Scientist: The target is a DOPA 4,5-dioxygenase from Chytridiomycetes, possibly just one domain of the protein, and the binder is a 74-residue minibinder.

Target sequence: MGTVTEVEEIKEHPQFHFHLYWLSTSRRALNDAETLLDLIEKKNAEGYFVAKPLRVNATPVGPHPMSSCEVWVPIEYFGKFYGWVAQMRPSTVSLMIHPLSRHQLLDHTDRVAFMGPSAPLNVETLQPPVMEHSPAQYPELGLGYSAKS

Starting binder: LPELKSSKGRLLQFATEEDLFDFYRQEARDEFGDQLSDETIEELVAEARPEYAADPAGARSVDVAAVRRRYGLD

Modelled complex:
């Protein structure tokens, strides 16, 4: 049985990263970012959306040019999360938003959107530019690339 | 990578130990810069270094209450 998870067939169920970005030298910005992350975790626990923050990078790492936190958001909850976070985002925290696909270089270049101030990404760290597979982020919930359709 | 638990309880990760101690110093400046000298703040950072070395997993933000007790701050 051929897989229906071939990239072309599963583009309807993308997963997304939202990256909170803030200036590393701003204590107010860090406080605002942590407060937003606490609210995201609360809303996720309440079932309002599915959005999973990962570790906070207090300093630049990989393509991220400043302090950051990666948030996993599946297509099923993109609209709820985007609408909510657009209203809750403090001015000290910008968002970098991209789909999660095999084409990680494109995801961080042509496919990037920013909410709030933009920043240049260190895209030379994205090797290889095309991955063999995009990893599933929510296999236990059946969301995003793990969705059955 | 070096990690420190923030005052909100969130684990923050740093590229280097010096970045972690720069963060710690700035916390102390933010909390006590109007009450303690820069020299005293550097002493707090200097004391944190061996404490970190002995227990990196226990690294946390400046203990504001302990510092206030130590220097008679209310």
């Amino acid at each position: 049985m051929g897989t229906v998870t071939e990239v072309e067939e599963i583009k309807e169920h993308p997963q997304f990263h939202f990256h909170l970005y803030w200036l590393s030298t701003s204590r107010r910005a860090l406080n605002d970012a942590e407060t937003l992350l606490d609210l995201i975790e609360k809303k996720n626990a309440e079932g309002y959306f599915v959005a999973k923050p990962l570790r906070v990078n207090a300093t630049p790492v990989g393509p991220h040019p400043m302090s950051s936190c990666e948030v996993w958001v599946p297509i099923e909850y993109f609209g709820k999360f985007y609408g909510w976070v657009a209203q809750m985002r403090p001015s000290t925290v910008s968002l970098m938003i991209h789909p999660l696909s095999r084409h990680q270089l494109l995801d961080h270049t042509d496919r990037v959107a920013f909410m709030g101030p933009s920043a240049p990404l260190n895209v030379e760290t994205l090797q290889p530019p095309v991955m063999e597979h995009s990893p599933a982020q929510y296999p236990e919930l059946g969301l995003g690339y793990s969705a059955k359709s | 990578l070096p990690e420190l638990k923030s005052s909100k309880g969130r684990l923050l990760q740093f590229a280097t130990e010096e970045d972690l101690f720069d963060f710690y110093r700035q916390e102390a400046r933010d909390e006590f810069g109007d009450q303690l000298s820069d020299e005293t703040i550097e002493e707090l950072v200097a004391e944190a270094r061996p404490e970190y070395a002995a227990d990196p997993a226990g690294a946390r933000s400046v203990d504001v209450a302990a510092v206030r007790r130590r220097y008679g701050l209310d």

What is the site like?

Colleague: It combines a helical surface, carrying the target's R27, L30, E34, L37, D38 and E41, with a loop running from R55 to V61. The binder's second strand lies along that loop, and its first helix faces target R27. All the structures are computed, and every change in binding is a model's judgment of a predicted interface, with nothing measured.

Scientist: What does Q26Y do to the starting design?

Colleague: It gives a predicted loss. Position 26 is in the binder's first helix, and neither glutamine nor tyrosine keeps a steady contact with the target, so the contacts don't explain the result.

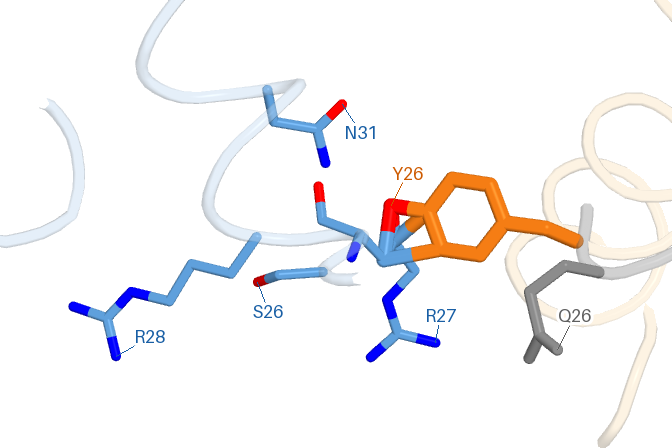
Q26Y near target R27, R28 and N31, with the old side chain gray, the new one orange and target residues blue. Each close-up shows one of several predicted models, with close polar atoms joined by dashes; the description keeps to bonds found in a majority of the models.

Scientist: And R10W/L12M/Q13M, in the second strand?

Colleague: That design scores about level with the start, which remains the running best. Binder R10 forms salt bridges with target D38 and E41. Tryptophan gives these up, but hydrogen-bonds to D38 and rests against E34, L37, E41 and P53. M12 keeps target V56 and trades L30 for A58. M13 preserves the backbone hydrogen bonds to V56 and A58, and binder L11 adds one to V56. The gains and losses may cancel.

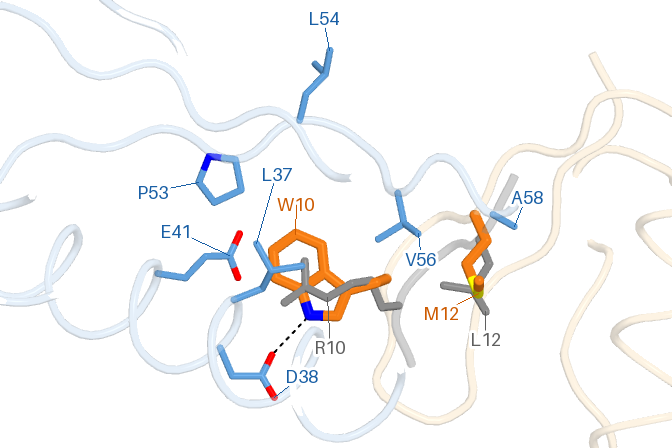
R10W and L12M with target L37, D38, E41, P53, V56 and A58.

Scientist: What about K8F/F23L/E27M?

Colleague: Predicted affinity falls sharply, and the model cannot place the binder reliably. In the start, loop residue K8 touches target E34, while in the first helix F23 lies against target R27 and L30, and E27 pairs with R27. Removing both charges and the ring may cost too much, but the effects can't be separated.

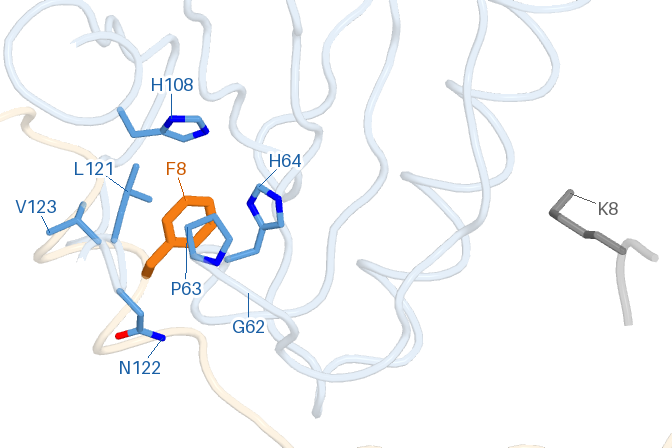
K8F, with the variant laid onto the earlier pose and target P63, H64 and N122 among the residues drawn.

Scientist: Then how does K8Y fare alone?

Colleague: It scores below the start, again with an uncertain placement. A flexible, positive lysine plausibly suits the acidic surface around target E34 better than a neutral ring does.

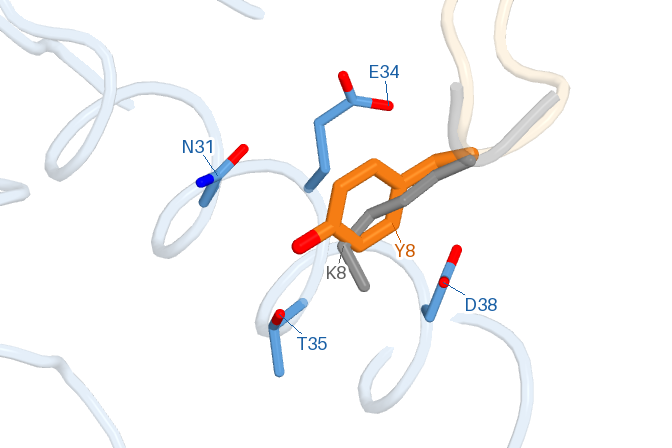
K8Y with target N31, E34, T35 and D38.

Scientist: Next is R10Q/A15P/F23Q.

Colleague: That brings a large predicted loss, with no dependable pose. Glutamines replace R10's charge and F23's ring. Binder A15, in the loop after the second strand, normally hydrogen-bonds through its backbone to target T59, and proline could disturb that by restricting the backbone and removing its NH. Any of these might be responsible.

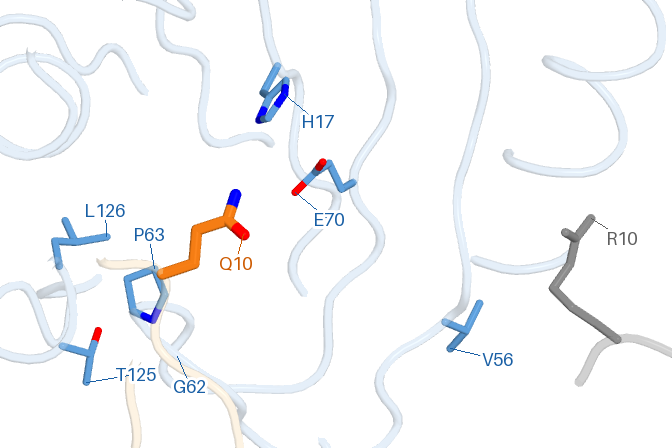
R10Q, with the variant laid onto the earlier pose and target V56, P63 and E70 among the residues drawn.

Scientist: How about L11N/D19F/D30G?

Colleague: The design scores far below the start, and its position on the target is unresolved. Binder L11 only grazes target V56, D19 touches T59, and D30 forms a salt bridge with R27. Glycine removes that bridge and may loosen the first helix, though it is only one suspect.

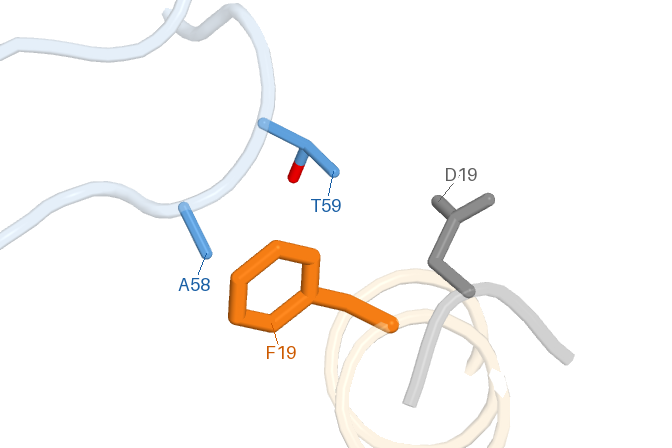
D19F, with the variant laid onto the earlier pose, beside target A58 and T59.

Scientist: What happens with R10P?

Colleague: Predicted affinity drops steeply, and no clear binding mode emerges. Arginine lays its long stem against target L37 and V56 and offers its charge to D38 and E41. Proline lacks both the reach and the charge, and it fits strands poorly. Since the design with tryptophan here held level, lost charge is probably not the whole explanation.

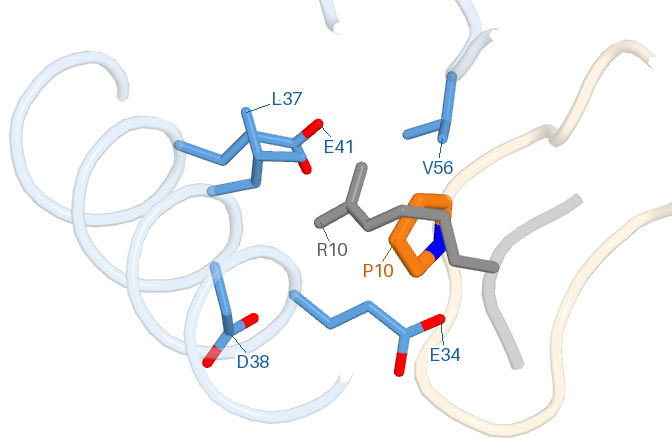
R10P with target E34, L37, D38, E41 and V56.

Scientist: And L12Y?

Colleague: It yields a predicted gain and becomes the running best. Like leucine, tyrosine sits against target L30 and V56, but it also hydrogen-bonds to E34. A ring tipped with a hydroxyl seems to suit a nonpolar patch with an acid at its edge. Binder L11 gains a backbone hydrogen bond to V56. Binder S6 and K8 lose touch with E34, while R10 now meets it through a salt bridge.

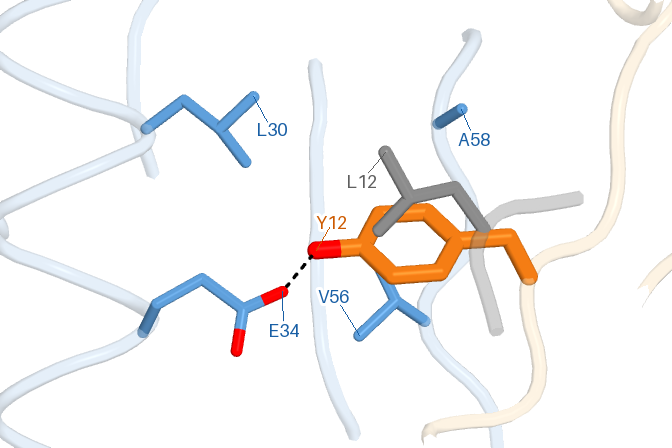
L12Y with target L30, E34, V56 and A58.

Scientist: With Y12 carried forward, what does D19R do?

Colleague: It scores below the running best. Aspartate in the first helix only brushes target T59 in this design, and arginine makes fuller contact, so the contacts don't account for the loss.

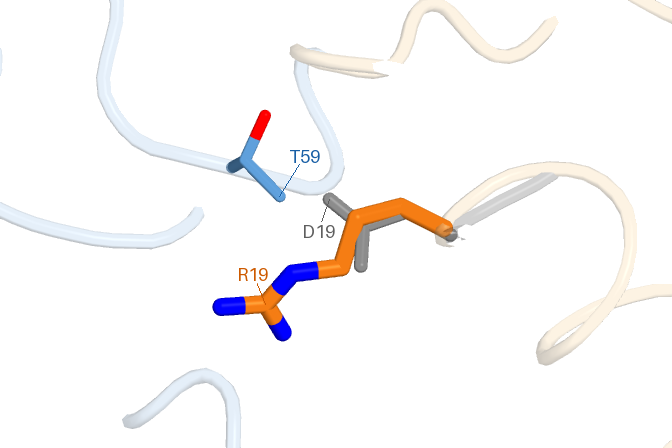
D19R beside target T59.

Scientist: What about F14V?

Colleague: The predicted loss is large, and the binder's placement becomes doubtful. F14 sits just past the second strand, against target A58. Valine may be too small to fill that space, or the ring may help hold the binder's own loop in shape.

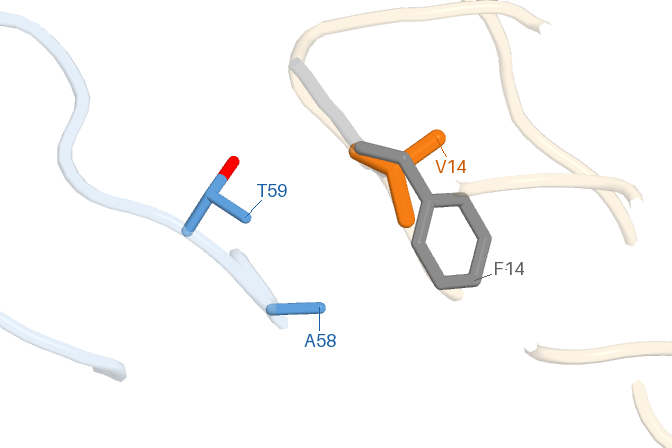
F14V with target A58 and T59.

Scientist: And R10N/Q13V/F14Q?

Colleague: Predicted affinity falls a long way, without a trustworthy pose. Asparagine is too short and neutral to replace R10's salt bridges, valine changes the side chain that rests on target R55, and position 14 again loses its ring. That echoes F14V, but doesn't single out one mutation.

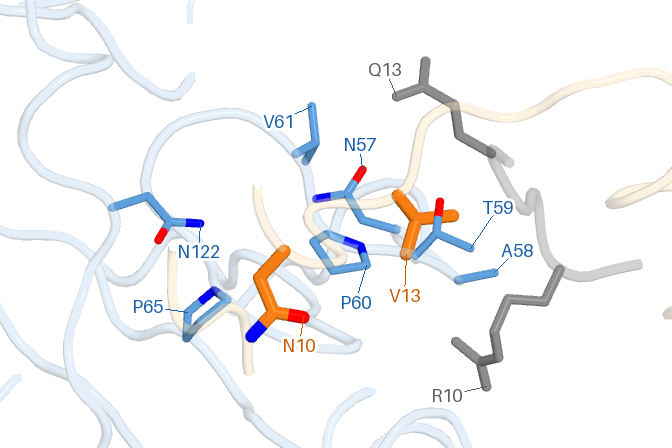
Q13V and R10N, with the variant laid onto the earlier pose and target N57, A58, T59 and V61 among the residues drawn.

Scientist: Where does S7K/Q26E/E27D land?

Colleague: Far above the running best in predicted affinity, so it takes over. Binder E27 had no steady contact in the L12Y design, whereas the shorter D27 forms a salt bridge with target R27. E26 touches that arginine as glutamine did, now with a complementary charge, and binder F23 regains contact with target L30. Loop position 7 has no lasting contact as either serine or lysine. Acids gathered around R27 are a likely explanation, though no mutation is isolated.

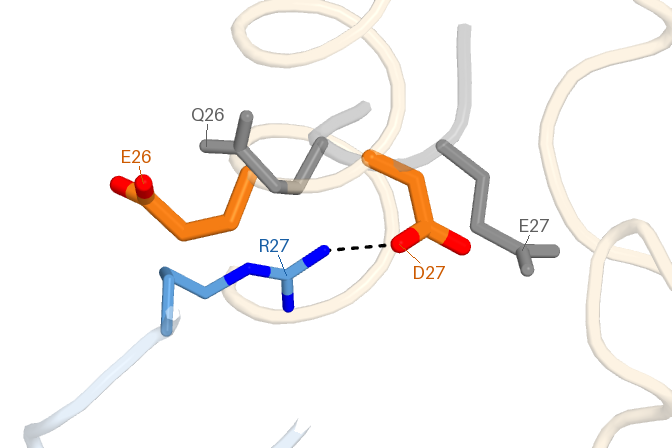
Q26E and E27D beside target R27.

Scientist: Keeping those mutations along with Y12, what comes of Y12M/A15L/D30G?

Colleague: A large predicted loss, and the binder shifts on the target. Y12 touches target L30, E34, V56 and A58, but methionine retains only V56 and loses the hydrogen bond to E34. G30 gives up the salt bridge to target R27, and binder E26 loses its contact there too. L15 keeps the backbone bond to T59. Both the strand and the helix seem to lose their grip.

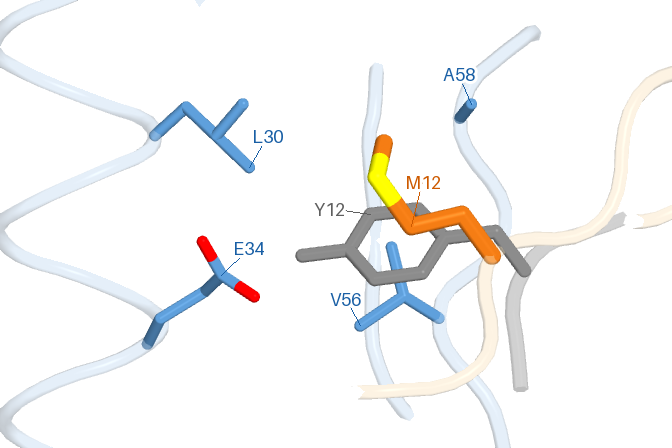
Y12M with target L30, E34, V56 and A58.

Scientist: How does E3W compare?

Colleague: Predicted affinity falls. Glutamate in the binder's first strand hardly reaches target R55, while tryptophan lies against it. The extra contact doesn't pay, perhaps because it replaces a negative charge near that arginine.

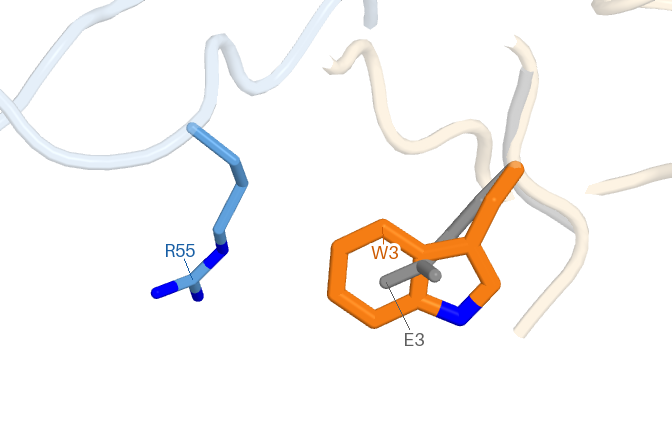
E3W beside target R55.

Scientist: What about L11Q/D27E/A46E?

Colleague: This design scores below the running best. Q11 keeps leucine's contact with target R55 and its backbone bond to V56, and position 46, in the second helix, has no steady contact either way. The longer E27 loses the salt bridge to target R27 and comes close to target E34, where like charges should repel. That is the likeliest cost, even though binder K8 gains a salt bridge with E34.

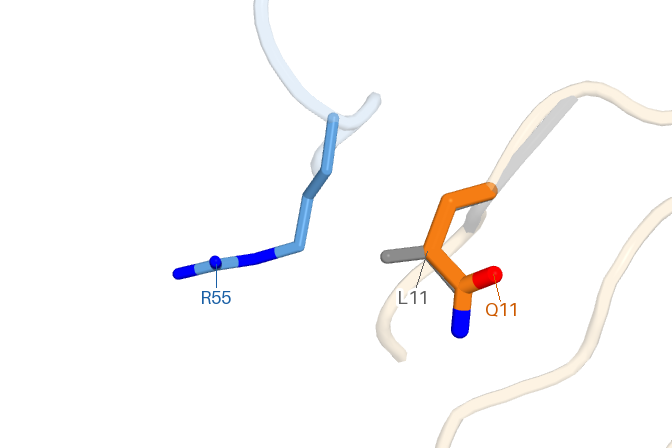
L11Q beside target R55.

Scientist: And Y12L/E26D/S61G?

Colleague: It scores far below the running best. Leucine keeps target L30 and V56 but loses A58 and the hydrogen bond to E34, which binder S6, K8 and R10 meet as they did at the start. Binder L11 lets go of R55 and V56. D26 only skims target R27, and D30 loses its salt bridge there. Loop position 61 has no steady contact before or after. The loss could come from the strand, the helix or both.

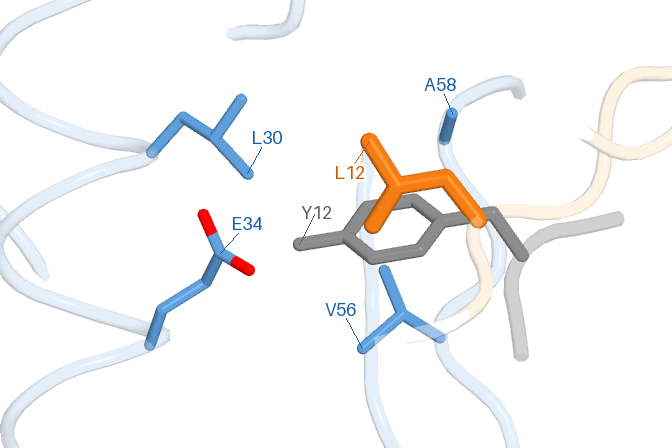
Y12L with target L30, E34, V56 and A58.

Scientist: What does A15W do?

Colleague: Predicted affinity falls heavily. The backbone bond to target T59 survives, but the big ring adds no contact. Binder D30 loses its salt bridge to target R27, and E26 swaps its packing against R27 for a backbone hydrogen bond. Bulk here may nudge the binder enough to disturb its helix contacts.

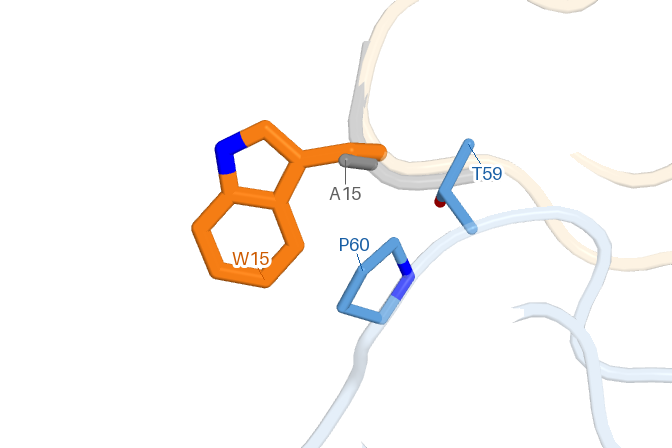
A15W with target T59 and P60.

Scientist: And L11F/A15T/E26D?

Colleague: The result is a predicted loss. T15 keeps the backbone bond and adds hydrogen bonds to target T59 and the backbone of P60. D26 gains a salt bridge and a backbone hydrogen bond with target R27. However, binder D30 loses its own bridge to R27, and F11 keeps the backbone bond to V56 but leaves R55. The new polar contacts apparently don't make up the difference.

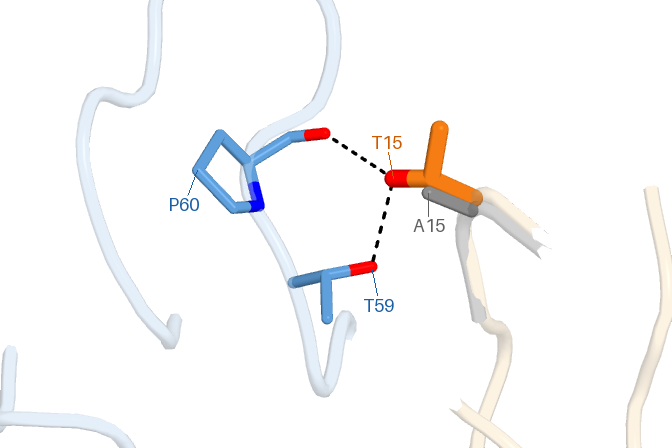
A15T with target T59 and P60.

Scientist: What does Y12L do by itself?

Colleague: It causes a large predicted loss. Leucine holds only target V56, giving up L30, A58 and the hydrogen bond to E34. Binder L11 loses target R55 and E26 loses R27. Binder S6 and K8 return to E34, and F23 to R27, without compensating. This isolates the value of tyrosine, which seems to help seat the wider interface.

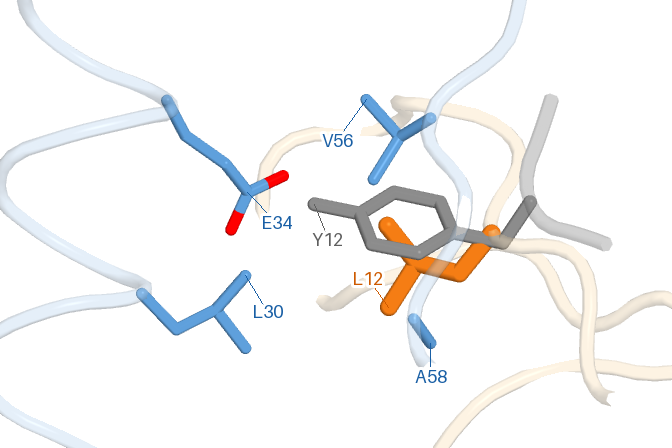
Y12L alone, with target L30, E34, V56 and A58.

Scientist: So which design comes out best overall?

Colleague: The one carrying S7K/L12Y/Q26E/E27D. It scores far above the start, and its predicted interface is confident.

Final binder: LPELKSKKGRLYQFATEEDLFDFYREDARDEFGDQLSDETIEELVAEARPEYAADPAGARSVDVAAVRRRYGLD

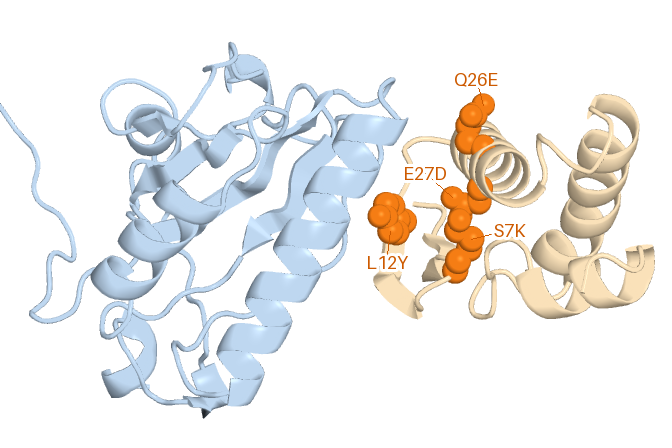
The whole final complex, with the target pale blue, the binder pale orange and side chains that differ from the start as orange spheres.

Scientist: What does this target want from a binder?

Colleague: The predictions favor a strand whose backbone pairs with target V56 and A58 through binder positions 11 and 13, followed by a backbone bond from position 15 to T59. They favor tyrosine at 12, covering target L30 and V56 while hydrogen-bonding to E34, and phenylalanine at 14 against A58. The acidic patch of E34, D38 and E41 suits long, positive side chains at binder 8 and 10, although tryptophan at 10 is tolerated in one combination.

On the binder's helix, the favored arrangement has F23 against target L30 and the acids E26, D27 and D30 around target R27, though the evidence there comes from combined mutations. Side-chain length appears to matter, since glutamate at 27 can stray toward target E34.

The predictions argue against proline at 10, leucine in place of Y12, valine at 14 and arginine at 19, and against large rings at 3, 8, 15 or 26. Here, an added contact alone is no assurance of better predicted binding.